The target was 1-(5-phosphoribosyl)-5-[(5-phosphoribosylamino)methylideneamino] imidazole-4-carboxamide isomerase from Corynebacterium efficiens.

Target sequence: MTFTILPAVDVVNGQAVRLDQGEAGTEKSYGTPLESALRWQEQGAEWLHFVDLDAAFNRGSNHELMAEITRQLDIKVELTGGIRDDASLERALATGATRVNIGTAALEKPEWIADVIRRHGEKIAVDIAVRLENGEWRTKGNGWVSDGGDLWEVLERLDSQGCSRFVVTDVSKDGTLTGPNVDLLRDVAAATDAPIVASGGISTLEDVLGLAKYQDEGIDSVIIGKALYEHRFTLAEALEAVEKLG

Starting minibinder sequence: SILEKVDPDGSPEEIEEVLRNEFTVEEIQDFFNSNGFSLSYFDPKSPEQVEILIELVADEIKNGAR

The two are predicted to dock like this:
Amino acid sequence: MTFTILPAVDVVNGQAVRLDQGEAGTEKSYGTPLESALRWQEQGAEWLHFVDLDAAFNRGSNHELMAEITRQLDIKVELTGGIRDDASLERALATGATRVNIGTAALEKPEWIADVIRRHGEKIAVDIAVRLENGEWRTKGNGWVSDGGDLWEVLERLDSQGCSRFVVTDVSKDGTLTGPNVDLLRDVAAATDAPIVASGGISTLEDVLGLAKYQDEGIDSVIIGKALYEHRFTLAEALEAVEKLG
Amino acid sequence: SILEKVDPDGSPEEIEEVLRNEFTVEEIQDFFNSNGFSLSYFDPKSPEQVEILIELVADEIKNGAR
């Protein structure tokens, strides 16, 4: 089994952004997500991490656009953003995404997430953001009003409910180029049989390879955003490097 | 910190104004990232993208229990 790299594409400003924006750029608002997705596919991506930021922040939904983009792709899609009840879950799955990520609602609605996992199995991943606070890893929900609880208790609960995959983000690393928290990710991988998707902090090919070394411990994939868009390396370079490791 | 200067019961426009006037783009982005989010397409030199970030952070502050 190969280590999976999921380049990230964010979708914002659904109906609020003009289709014909900028001098070259009739595609500046709508074409950028599609253009990026197709370029990741062309560079050999097998998965896309697709984020509906408007849905995540309760600003509407981009599900029709994201479904259209997904239909144009030959690769698998992992979709996240704003999945908090059965209606939003249904819309996310209807995009054609292979897998959907549920964050805050999984922390806040334990009976609902148990039911969702039971109904949809491998299509569900739980997205857990954590911060180290006073020597303890705390899960973080939407905004400052929700501490989702101790990481290890949350992980044990979701694992016992049959959660098939966890996306784990050390929030201190997210949006940085300071390297991933490999020790945390390995500790999480040791605590569950479910595979772990690493997120946050990737800066170099060495960072990617440093995670891929632990695939047999359950860290089987990584989401990469900032490093790719800042051209720290290309996706093709990362895919080739990981292939040679195996 | 942002939470110390922002009234979460304020209007979205009031929260955004505080963010715009009292904090750097880097501080606002750090707050956004520290709550488990990141943007794949963020150019801090783009006024449009900075405004999108401010709107998202204001929504996070105001509606964080969603």

All structures and binding effects described here were computed rather than measured.

Candidate 1 introduced Y41L/E48K/D59G/E60I into the starting binder, with no predicted change in binding. The mutations altered one loop residue and removed three acidic side chains from helix 3. Neither sequence could be placed reliably on the target, and the starting binder remained the template.

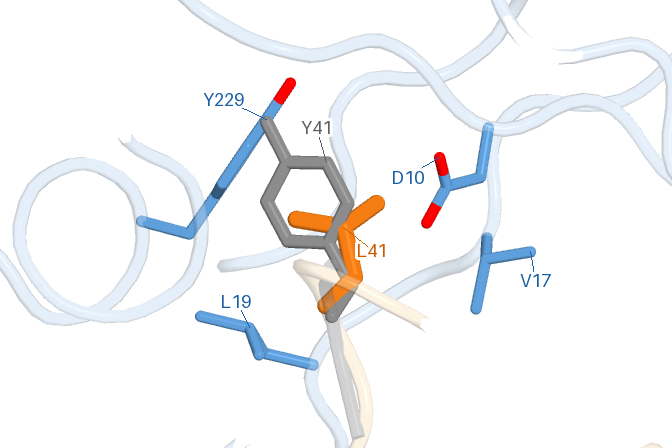
Y41L is shown by target Asp10, Val17, Leu19 and Tyr229 (blue), with the old side chain (gray) overlaid on the new (orange). The close-ups each come from a single predicted structure, whose polar contacts are dashed; some don't hold up in repeat predictions, and the text doesn't count them.

Candidate 2, Y41M/D59A/N63E, was predicted to boost binding and became the template. A defined pose emerged, with binder loop residue Met41 lying against target Ala8, Val9, Asp10, Arg18, Gly225 and Tyr229 and hydrogen-bonding to Arg18 through its backbone. In helix 3, Ala59 met target Arg59, and Glu63 hydrogen-bonded to target Asn58. All three new residues made contacts, so none could be credited alone.

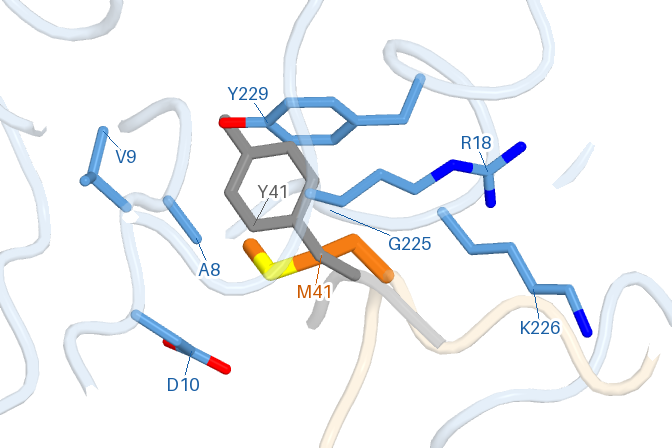
Y41M is overlaid near target Ala8, Asp10, Arg18 and Tyr229.

The predicted effect of candidate 3, L39H/S40I/M41Y, was roughly neutral, and the template was kept. The binder shifted, and loop positions 39 and 40 lost a contact with target Leu53 and a backbone hydrogen bond with target Lys226, respectively. Binder Ile40 reached Leu53 instead, while Tyr41 met target Leu19, suggesting that new hydrophobic contacts offset the losses.

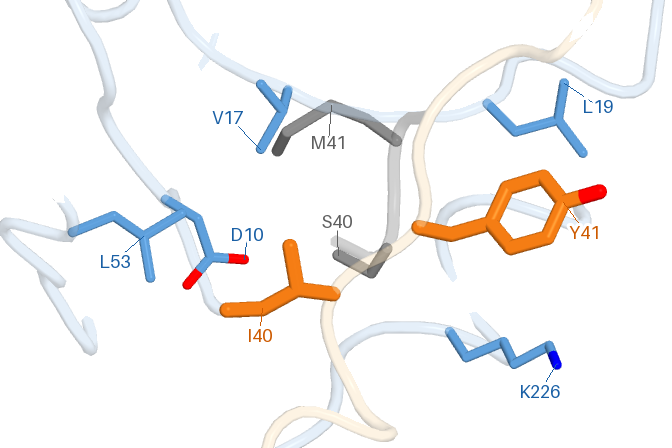
M41Y and S40I are overlaid among target Asp10, Leu19, Leu53 and Lys226.

Candidate 4, N33D/M41Y/Q49N, left predicted binding about the same and was not adopted. In an altered pose, Asp33 in binder helix 2 formed a salt bridge with target Lys226, Tyr41 hydrogen-bonded to target Ser36 and Arg39, and Asn49 bonded to the backbone of target Arg18. Losses elsewhere, including the hydrogen bond from binder Ser38 to target Asp174, may have cancelled these gains.

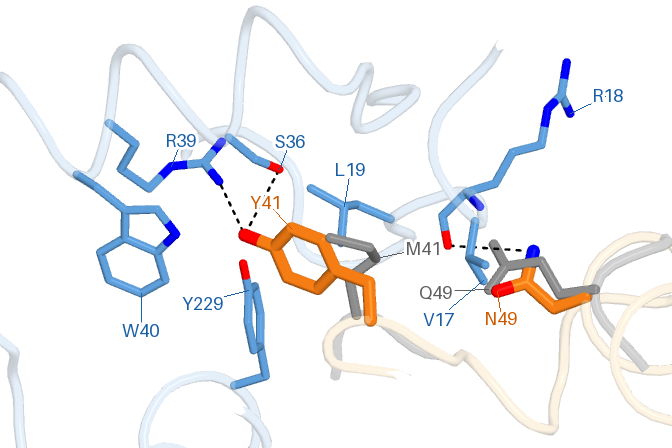
M41Y and Q49N are overlaid beside target Arg18, Leu19, Ser36 and Arg39.

For candidate 5, F37H/M41Q/A59W/E60M, predicted stability hardly changed, and the template stood. As the binder moved, Gln41 exchanged the methionine's broad contacts for target Thr32, and position 60 lost its hydrogen bond to target Gly143. Possible compensation came from binder Trp59, which spanned target Asn58 and Arg59, and a salt bridge between binder Asp30 and target Lys226.

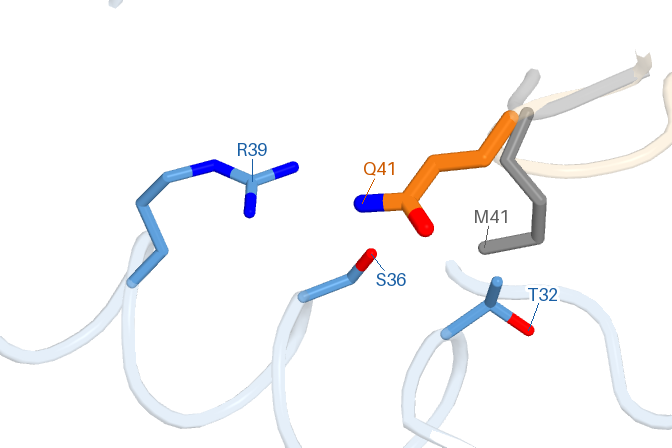
M41Q is overlaid near target Thr32, Ser36 and Arg39.

Candidate 6, N33H/I52M, was predicted to diminish binding and was dropped. Binder Asn33 had only grazed the target, whereas Ile52 in helix 3 had rested on target Val12. Replacing a branched side chain with flexible methionine might have loosened that contact, but the new pose was too uncertain to tell.

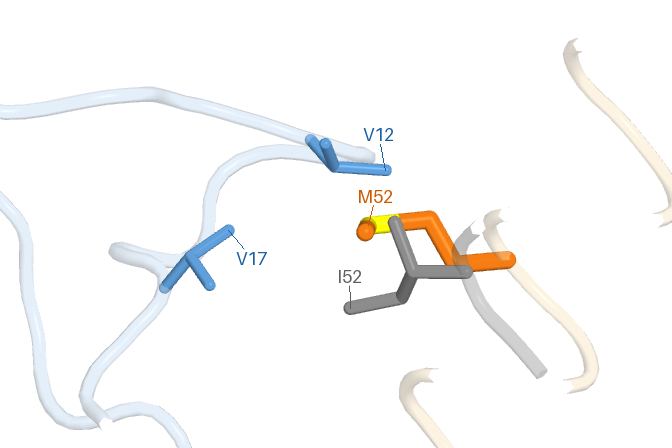
I52M is shown beside target Val12 and Val17.

Candidate 7, F32T/Q49S/I52F, had a strongly negative predicted effect and was discarded. In the template, Phe32 had contacted target Phe57, Gln49 had met target Val17 and Arg18, and Ile52 had touched target Val12. Shrinking two side chains while enlarging the third plausibly spoiled the fit, although no dependable pose remained to examine.

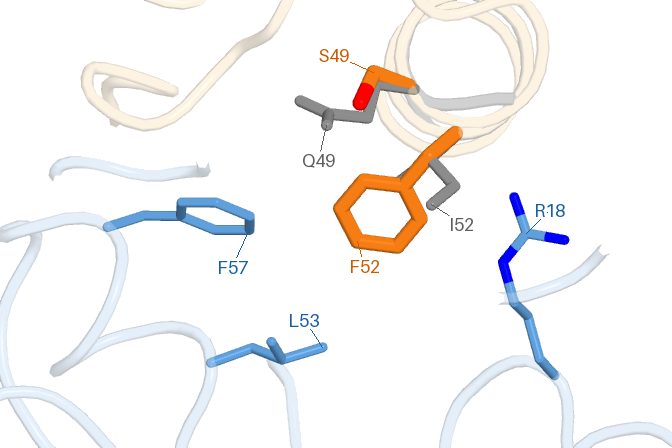
I52F and Q49S are overlaid near target Arg18, Leu53 and Phe57.

Candidate 8, P8Y/D30Q/S34D/F37D, was predicted to destabilize the complex and was not retained. Its placement was unresolved. Previously, binder Pro8 had touched target Trp144, Ser34 had hydrogen-bonded to target Arg131, and Phe37 had lain against target Ala56, Phe57 and Asn142. A carboxylate would suit that last, largely nonpolar patch poorly, making F37D one possible cause.

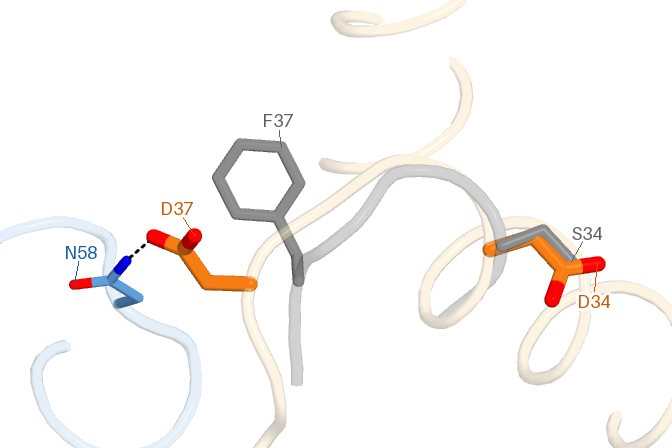
F37D and S34D are overlaid with target Asn58 in view.

Candidate 9, N33D/M41Y, had an essentially neutral predicted effect, leaving the template in place. The repositioned binder set Asp33 against target Gly175 and Tyr41 against target Arg18, Leu19, Tyr229 and Glu230. The similar outcome of candidate 4 implied that Q49N had added little, and both suggested that this template did not depend on methionine at position 41.

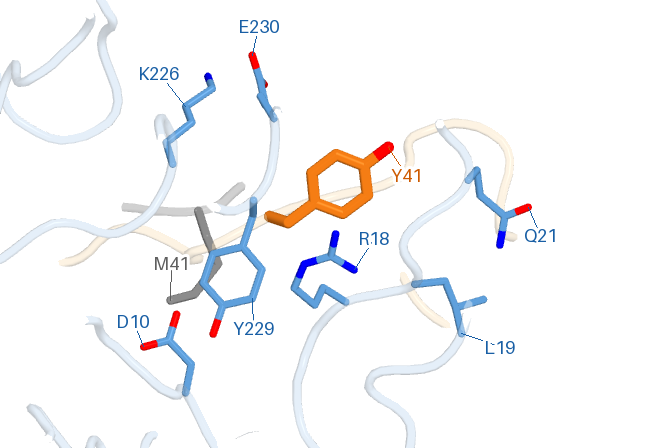
M41Y is shown among target Arg18, Leu19, Tyr229 and Glu230.

Candidate 10, E60M/A65Y, was predicted to stabilize the complex greatly and became the template. Binder Glu60 had contacted target Phe57, Asn142 and Gly143, of which Met60 retained only Phe57. In the binder's terminal loop, Ala65 had scarcely reached the target, but Tyr65 lay against Phe57 and Asn142. The pose also shifted, adding hydrogen bonds from the backbones of binder Phe37 and Ser40 to target Asp174 and Asp10, respectively. Better nonpolar coverage of the Phe57 ring was a likely explanation, though neither mutation was tested alone.

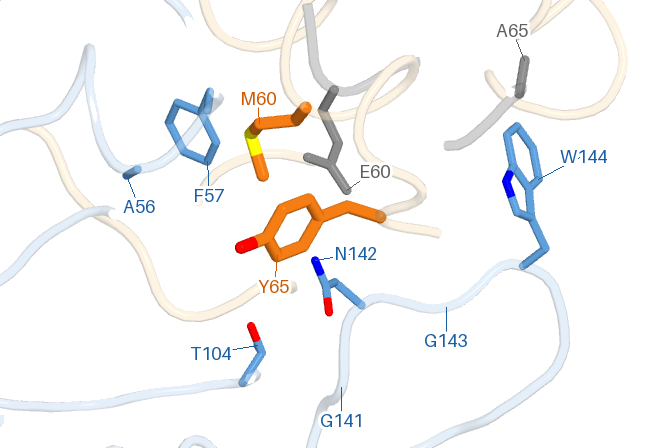
E60M and A65Y are shown near target Phe57, Asn142, Gly143 and Trp144.

Candidate 11, S38H/S40Q/S46A, was predicted to diminish binding sharply and was set aside. In the binder's central loop, His38 gained a hydrogen bond to target Asp174, but Gln40 gave up serine's bonds to target Asp10 for bonds to the backbones of target Gly225 and Lys226. Position 46 stayed off the interface. The larger side chains may have displaced the binder, whose Leu56 separated from target Val12.

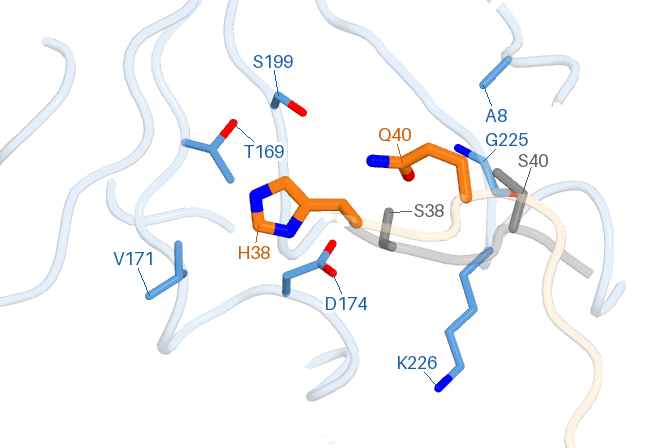
S40Q and S38H are shown by target Ala8, Asp174, Gly225 and Lys226.

The predicted effect of candidate 12, L3F/F23L/Q29E/S46D, was slightly positive, and all four mutations entered the template. Glu29 in binder helix 2 formed a salt bridge with target Lys226, where glutamine had made no lasting contact. The other three positions, all in loops, had no persistent target partner before or after. The charge pair may therefore have supplied the small gain, despite binder Met41 losing touch with target Tyr30.

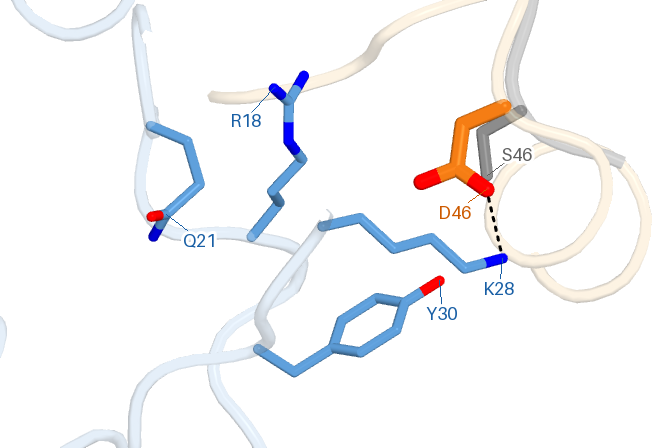
S46D is shown with target Arg18, Gln21, Lys28 and Tyr30.

Candidate 13, S38K/E48D/G64Y, was predicted to destabilize the complex severely and was rejected. Binder Ser38 had hydrogen-bonded to target Asp174, whereas Lys38 put a positive charge beside target Lys226. The pose changed, and binder Glu29 lost its salt bridge. Repulsion plausibly outweighed the new contacts of binder Asp48 with target Tyr30 and of Tyr64 with target Phe57, Asn142 and Gly143.

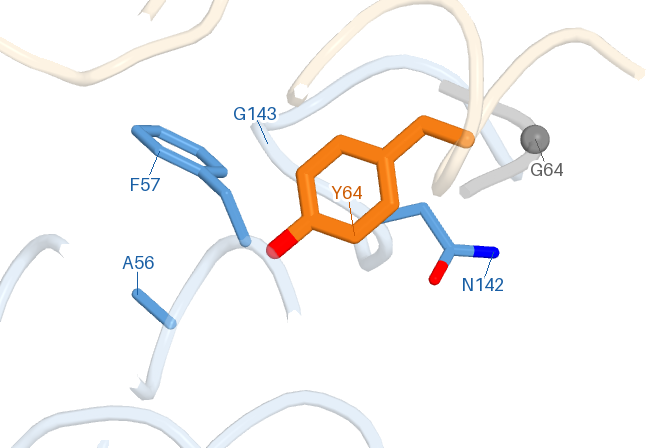
G64Y is shown beside target Ala56, Phe57, Asn142 and Gly143.

For candidate 14, N35L/M41F/M60L, the predicted effect was strongly negative, so the template was unchanged. Binder Leu35 gained a backbone hydrogen bond with target Trp144, and Leu60 still met target Phe57, but Phe41 lost methionine's contacts with target Val17 and Arg18. Binder Leu56 and Ala59 also parted from target Val12 and Arg59. The rigid ring may have forced this rearrangement, although aromatic tyrosine had been tolerated at position 41 in an earlier template.

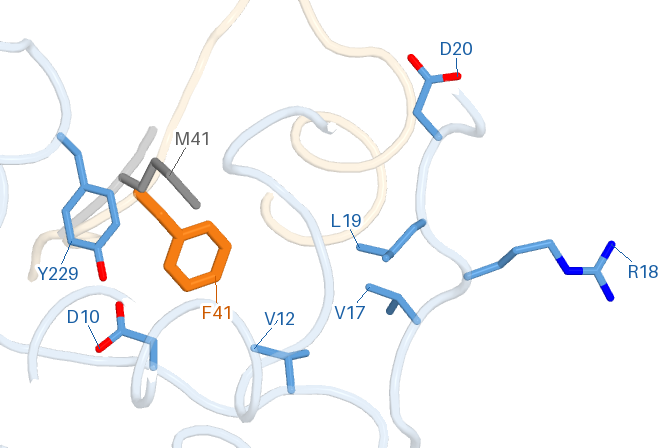
M41F is shown among target Asp10, Val17, Arg18 and Tyr229.

Candidate 15, F37W/S38N/D46Q/E48H, was predicted to diminish binding and was not carried forward. Binder Trp37 extended beyond target Phe57 to Leu53, Ala56 and Thr80, while positions 46 and 48 remained unengaged. However, binder Asn38 lacked serine's hydrogen bond to target Asp174, and Leu56 left target Val12. These losses may have cost more than the larger ring supplied.

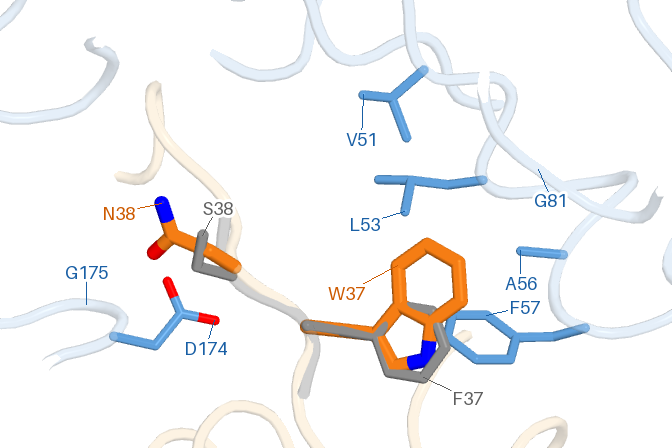
F37W and S38N are shown near target Leu53, Ala56, Phe57 and Asp174.

Candidate 16, F37L/A59F, had a large negative predicted effect and was also dropped. It removed the binder ring that had met target Phe57 and added bulk facing target Arg59. No reliable pose was available to separate these effects, and both positions had changed in candidate 5 without a net penalty.

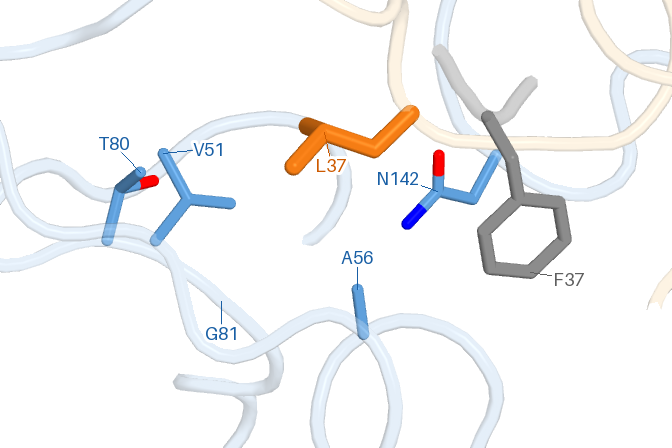
F37L is overlaid near target Val51, Ala56, Thr80 and Asn142.

The best design overall was candidate 12, which carried L3F/F23L/Q29E/Y41M/S46D/D59A/E60M/N63E/A65Y relative to the start. Together these mutations were predicted to boost binding greatly, although confidence in the modelled interface was only moderate.

Final sequence: SIFEKVDPDGSPEEIEEVLRNELTVEEIEDFFNSNGFSLSMFDPKDPEQVEILIELVAAMIKEGYR

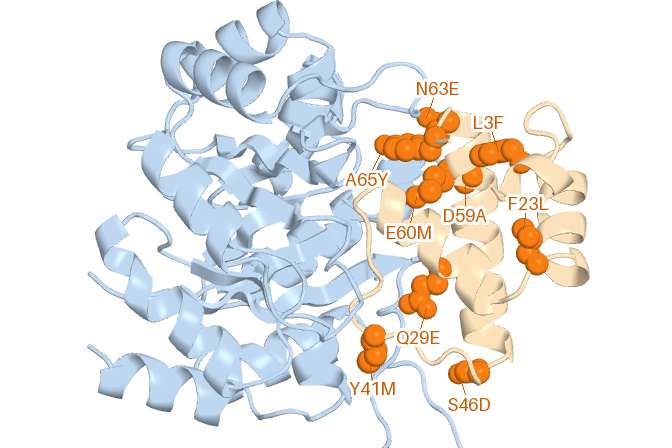
The final complex is shown with the target pale blue, the binder pale orange and the side chains that differ from the start as orange spheres.

Overall, the predictions favored a binder that surrounded target Phe57 with aromatic and flexible nonpolar side chains, here Phe32, Phe37, Met60 and Tyr65. Along binder helix 3, they favored aliphatic Ile52 and Leu56 against target Val12, acidic Glu55 and small Ala59 beside target Arg59, and hydrogen-bonding Glu63 at target Asn58. The preferred binder loop had small polar Ser38 and Ser40 by target Asp174 and Asp10, followed by Met41 against target Val17, Arg18 and Tyr229, though position 41 accepted other residues in an earlier template. An acidic residue at binder position 29, facing target Lys226, appeared modestly helpful.

Because mutations were always combined, the features to avoid remained inferences: positive charge near target Lys226, negative charge at binder position 37, larger replacements for the two loop serines, and changes that pulled helix 3 away from target Val12. Added contacts often brought no predicted benefit when they displaced existing ones.